The surface covered by this binder centred on a few short strands of an ImmA/IrrE family metallo-endopeptidase from Kurthia. Exposed hydrophobic side chains lay along the strands, with polar loops and helices around them.

The target: MKLTLTRKEEFIQKLYKTANIHSPAQISDYNIADMLGLAIMPAPIDSKRLGSLIVIDNRIPDEEQHEQFAHELCHSIWHVTNQMLMPDFWTEYQEWTADTFANHYCMPTFMLLDLDLQAYRTKKHLYYEMAELFGVTLEFATKRIEDFLFQLEWRDKNIFEVVYT

The starting design, an 84-residue minibinder: MKKLSRSLKGFHRITFKAMKDVKEYLLSQAKSKKFKESVESTFKEFVKAYNKGDKDDVKKYFNQFSKFLIYVEEKKKDDDDDDD

All structures and outcomes here came from computer prediction, not from experiments. Each trial applied swaps to the best binder so far, called the reference. At the start, the binder's helices 1 and 3 lay against the strands, while its N-terminal loop reached toward the target's helices.

Trial 1 tested I70→E + E73→Q in helix 3. The binder's I70 had rested on target P44 and I45, while E73 touched I45 and formed a salt bridge with target K48. The variant ranked far lower. E70 no longer reached I45, and Q73 traded the bridge for a hydrogen bond to the backbone of target D46. Placing a charge against a nonpolar patch may have been costly, though the swaps were not separated.

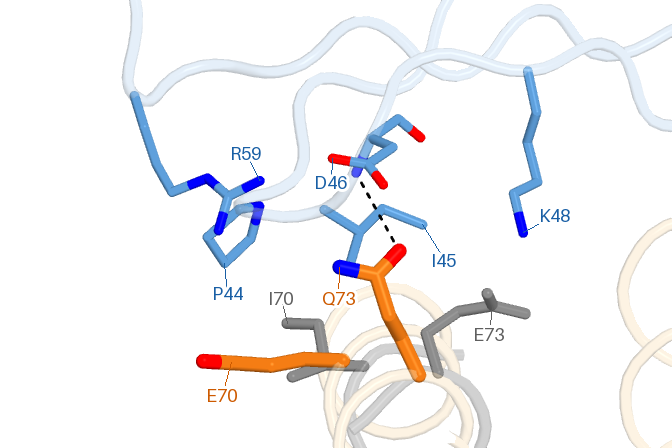
I70→E and E73→Q beside target P44, I45, D46 and K48, with old side chains gray, new ones orange and target residues blue. These views use one predicted model apiece and draw its polar contacts as dashes; the text follows the consensus of the predictions, so the two can differ.

Trial 2 combined R6→Y + K9→Y + F62→I. Binder R6 had lain against target I27, H66, F134 and G135, K9 had no lasting partner, and F62 sat on target M41. The predicted effect was negative. The binder shifted, neither tyrosine found a steady contact, and I62 only grazed M41, perhaps because isoleucine lacks the reach of an aromatic ring.

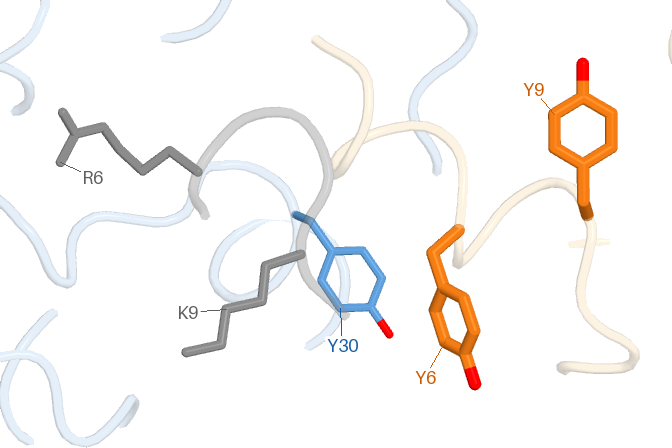
R6→Y and K9→Y with target Y30, the old binder overlaid on the new pose.

In trial 3 came V22→T + L69→V. The binder's V22 had touched target L53, and L69 had nestled among target I45, L50 and V55. This pair was predicted to be deleterious. T22 kept L53, while V69 met M41 and L50 but lost I45 and V55. A shorter side chain and an added hydroxyl probably suited this greasy surface less well.

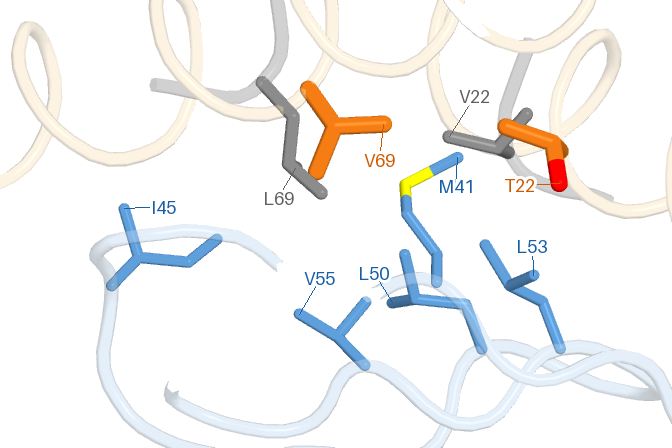
V22→T and L69→V among target M41, I45, L50, L53 and V55.

Trial 4 paired V22→A + F62→W, changing the binder residues that leaned on target L53 and M41, respectively. The design ranked higher and became the reference. W62 spread across target A39, I40, M41 and L53, while A22 all but let go of L53. The broad indole plausibly covered more hydrophobic surface, and the small alanine may have made room for it. Binder L69 also moved onto M41, away from I45 and V55.

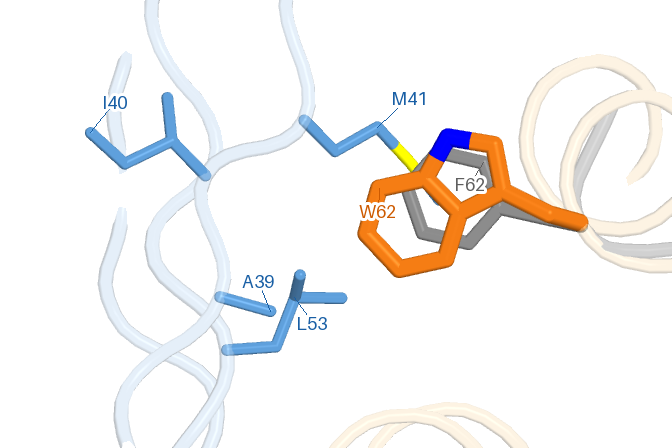
F62→W with target A39, I40, M41 and L53.

Trial 5 introduced K2→H + L69→F + E73→K. Binder K2 had been free of the target, L69 lay on target M41, and E73 paired with target K48. Binding was predicted to be weaker. H2 found no partner, and although F69 reached M41, A43, I45 and L50, K73 lost its hold on the target. Repulsion from K48, or crowding by the new ring, could have outweighed the added packing.

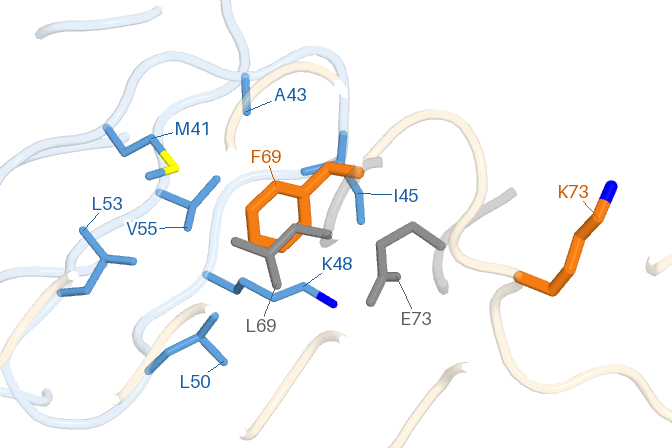
L69→F and E73→K near target M41, A43, I45, K48 and L50.

The swaps in trial 6 were K2→L + F11→Y + D21→E. Binder K2 was unengaged, F11 touched target N31, and D21 sat against target G51, hydrogen bonding to the backbone and side chain of target S52. The variant ranked lower. L2 stayed free, Y11 merely brushed target Y30, and E21 rested on target L53 without those bonds. Glutamate's extra carbon may have carried its carboxylate past the serine.

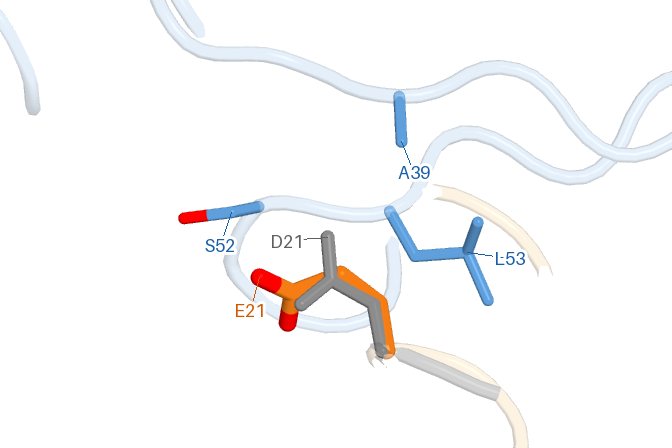
D21→E near target A39, S52 and L53, the old binder overlaid on the new pose.

Trial 7 made R6→Q + I70→V + E73→D. In the reference, R6 touched target H66, I70 covered target P44 and I45, and E73 bridged to target K48. The set was predicted to be neutral, so the reference stayed. Q6 came away from the target, V70 preserved the packing, and D73 touched I45 without the salt bridge. A smaller hydrophobic residue seemed adequate at 70, and the bridge seemed dispensable.

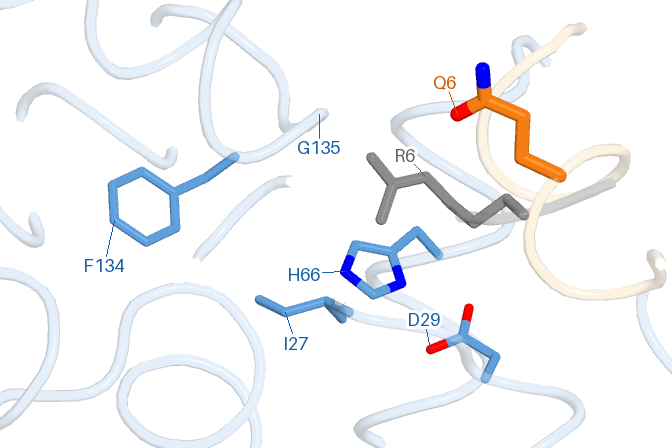
R6→Q with target I27, D29, H66, F134 and G135.

Trial 8 brought K3→P + H12→S + I14→A. Of these binder residues, only H12 had reached the target, lightly touching I40. The design was predicted to bind more tightly and took over as the reference. In a shifted pose, P3 settled against target I27 and H66 and made a backbone hydrogen bond with target D29. S12 hydrogen bonded to target D34, and A14 tucked against target G37 and L38. Proline may have steadied the loop while smaller side chains allowed a closer approach, but no swap could be credited alone.

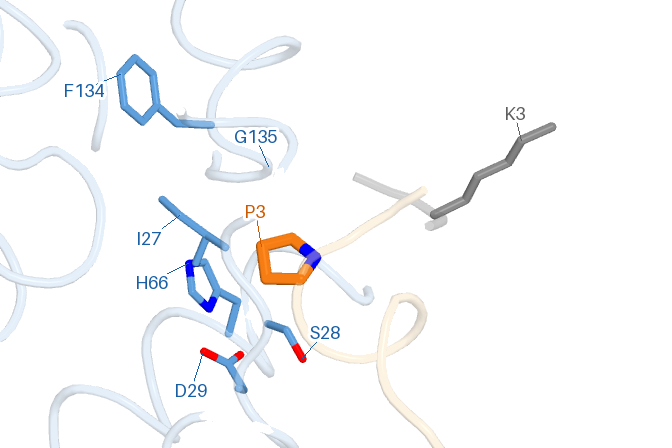
K3→P by target I27, D29 and H66, the old binder overlaid on the new pose.

Trial 9 tried K2→E + L69→D. Binder K2 now lay against target D62 and E63, forming a salt bridge with the latter, and L69 sat on target M41 and L50. The predicted effect was strongly negative, and no reliable binding position emerged. In the earlier arrangement, one new carboxylate would have faced acidic residues and the other a hydrophobic patch, both likely unfavorable.

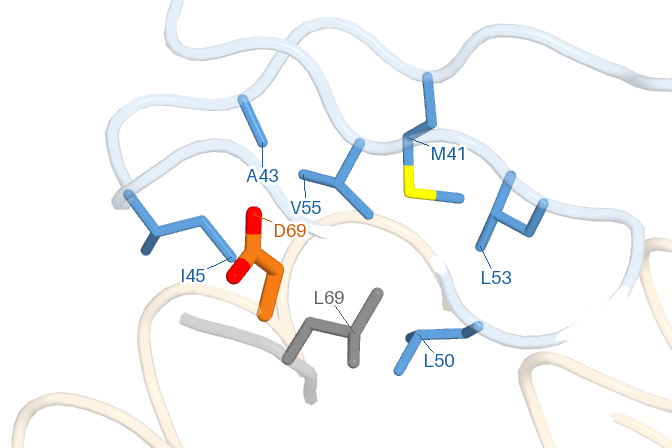
L69→D with target M41, I45, L50 and L53, the variant overlaid on the earlier pose.

For trial 10, the swaps were D21→M + Y25→T + L69→W. Binder D21 had hydrogen bonded to target S52, Y25 had bonded to target K48 and leaned on L50, and L69 touched target M41 and L50. The variant ranked much lower. M21 and T25 kept some packing but neither kept its hydrogen bonds. W69 sprawled over the hydrophobic patch and the binder moved, pulling its A14 off target G37 and L38. Wider coverage apparently could not repay those losses.

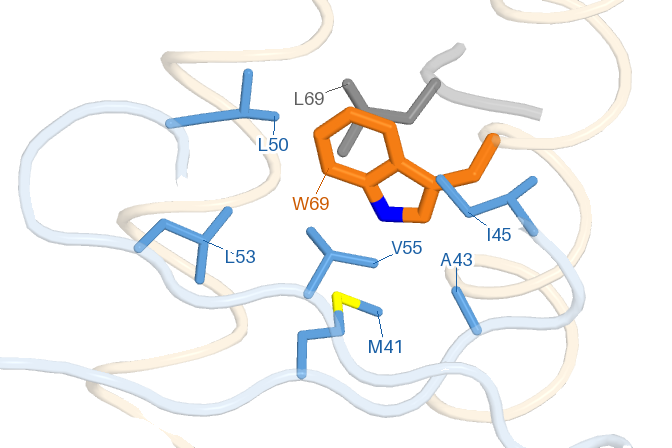
L69→W among target M41, A43, I45, L50, L53 and V55.

Trial 11 tested R6→E + R13→P + K17→P. Binder R6 had hydrogen bonded to the backbone of target P24, A25 and I27, R13 had no steady partner, and K17 rested on target S52. The ranking was essentially unchanged. E6 and P13 made no lasting contact, and P17 hardly reached S52. As the pose shifted, binder M1 met target I27 and H66 and binder K2 formed a backbone bond with I27, possibly compensating.

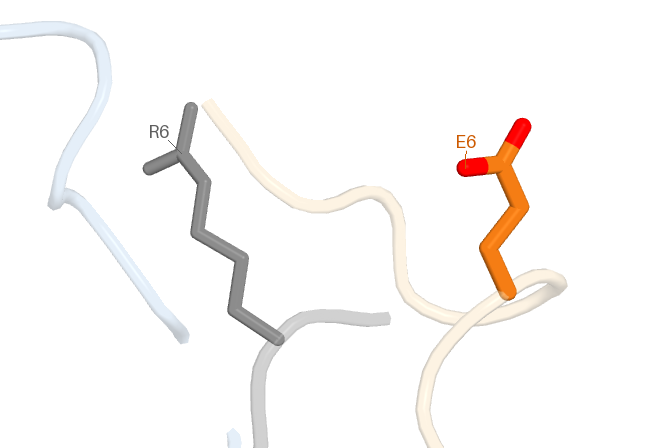
R6→E with the old binder overlaid on the new pose and no target residue near enough to draw.

Trial 12 combined S12→P + S66→E + E73→Q. These binder residues had supplied a hydrogen bond to target D34, packing on target M41 and the bridge to target K48, respectively. The predicted effect was neutral. The binder moved, with P12 meeting target A39, E66 lying on M41 and A43, and Q73 bonding to the backbone of target D46. Glutamine's acceptance here pointed toward I70→E as the likelier problem in trial 1, although the reference had since changed.

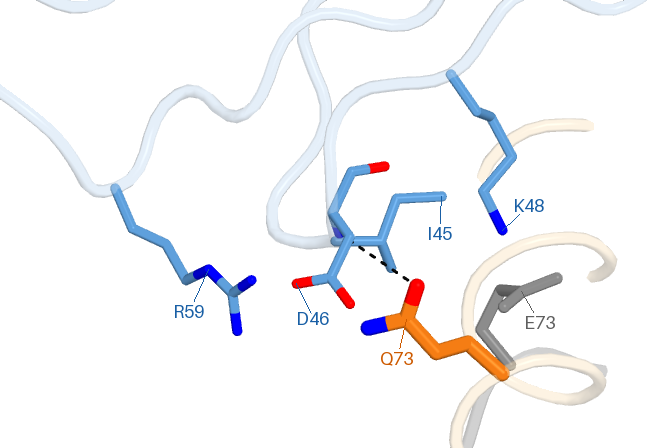
E73→Q beside target I45, D46 and K48.

In trial 13, K17→D + L69→D replaced the binder residues resting on target S52 and on target M41 and L50. The pair was predicted to be severely deleterious, and the binder could not be placed with confidence. L69→D was shared with trial 9, which suggested that burying a charge on this patch was the common cause.

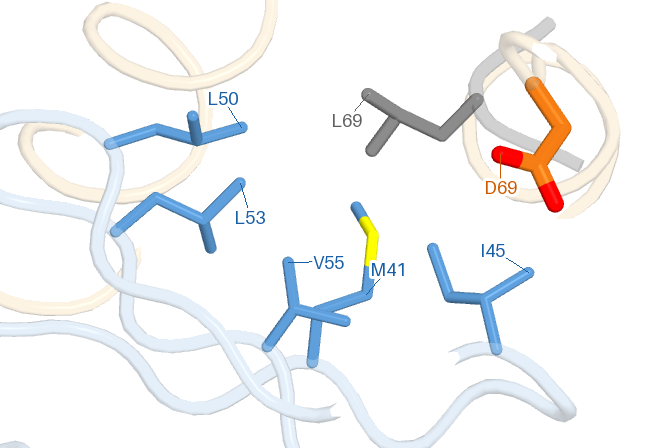
L69→D near target M41, L50 and V55, the variant overlaid on the earlier pose.

Trial 14 took R6→E + K17→P, changing the arginine that bonded to the backbone of target P24, A25 and I27 and the lysine on target S52. It ranked level with the reference. Again E6 was detached, P17 skimmed S52, and binder M1 and K2 engaged target I27. The match with trial 11 implied that R13→P had mattered little.

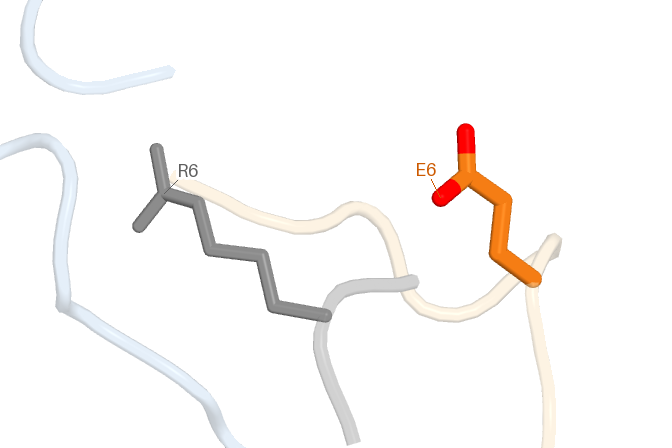
R6→E, with the old binder overlaid on the new pose and no target residue in drawing range.

Trial 15 applied R13→E + F65→N. Binder R13 had no stable contact, and F65 only grazed target M41. Predicted binding was much weaker. The new residues were just as uninvolved, so their own contacts did not explain it. The pose changed, however, with binder A14 losing target L38 and binder W62 losing target I40. F65 may have been supporting the binder's fold.

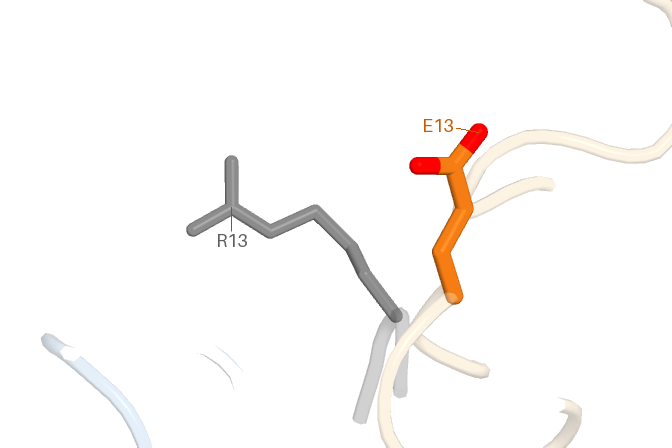
R13→E, with the old binder overlaid on the new pose and no target residue close enough to show.

Trial 16 made S7→R + S12→D + E73→D. Binder S7 had touched target Y30, S12 had bonded to target D34, and E73 had paired with target K48. The variant ranked lower. R7 scarcely met Y30, and D12 put a negative charge beside D34. D73 kept the salt bridge, though binder Y25 lost its bond to K48. Repulsion at position 12 was a plausible cause, since uncharged proline had been tolerated there.

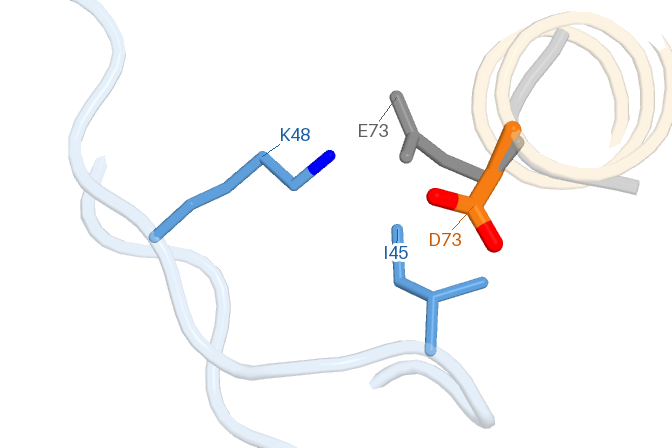
E73→D next to target I45 and K48.

Trial 17 introduced P3→Y + W62→L + E73→W. Binder P3 had sat against target I27 and H66, W62 had spanned target A39 to M41 plus L53, and E73 had bridged to target K48. The predicted effect was sharply negative. In a new pose, Y3 hydrogen bonded to target D29 and D62, W73 lay on target I45 and D46 without the bridge, and L62 only just reached M41. As in trial 2, losing the ring at binder position 62 probably left the strand poorly covered.

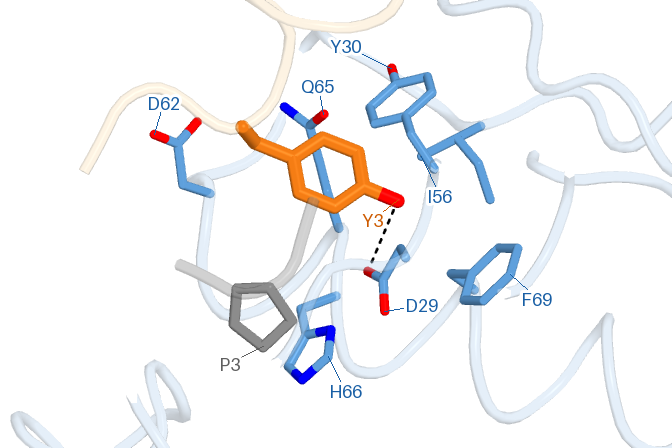
P3→Y near target D29, D62, Q65 and H66, the old binder overlaid on the new pose.

The best design overall was the one from trial 8, carrying K3→P + H12→S + I14→A + V22→A + F62→W. It ranked far higher than the start and had a confidently predicted interface.

Its sequence: MKPLSRSLKGFSRATFKAMKDAKEYLLSQAKSKKFKESVESTFKEFVKAYNKGDKDDVKKYWNQFSKFLIYVEEKKKDDDDDDD

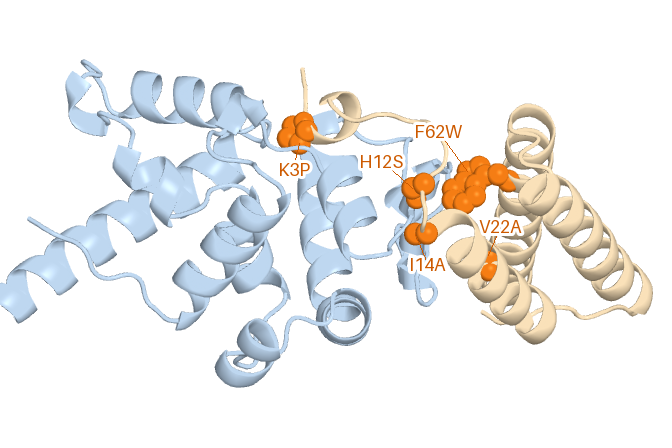
The whole final complex, with the target pale blue, the binder pale orange and side chains that differ from the start as orange spheres.

Because swaps always came in groups, the lessons for single positions remained inferences. The predictions favored a hydrophobic centre on the binder: a broad aromatic at 62, beside a small residue at 22, to cover target A39 to M41 and L53; leucine at 69 on target M41 and L50; and isoleucine or valine at 70 on target P44 and I45. Around it, they favored aspartate at 21 for target S52, tyrosine at 25 for target K48 and L50, and keeping the binder's F65.

Toward the binder's N-terminus, the preferred combination was proline at 3 against target I27 and H66, a small uncharged residue at 12 near target D34, and alanine at 14 against target G37 and L38. Binder R6 and the salt bridge from E73 appeared replaceable. The changes to avoid, by these predictions, were acidic residues at binder positions 12, 69 or 70, an aliphatic residue at 62, and extra bulk at 69, where more contact never came with a higher rank.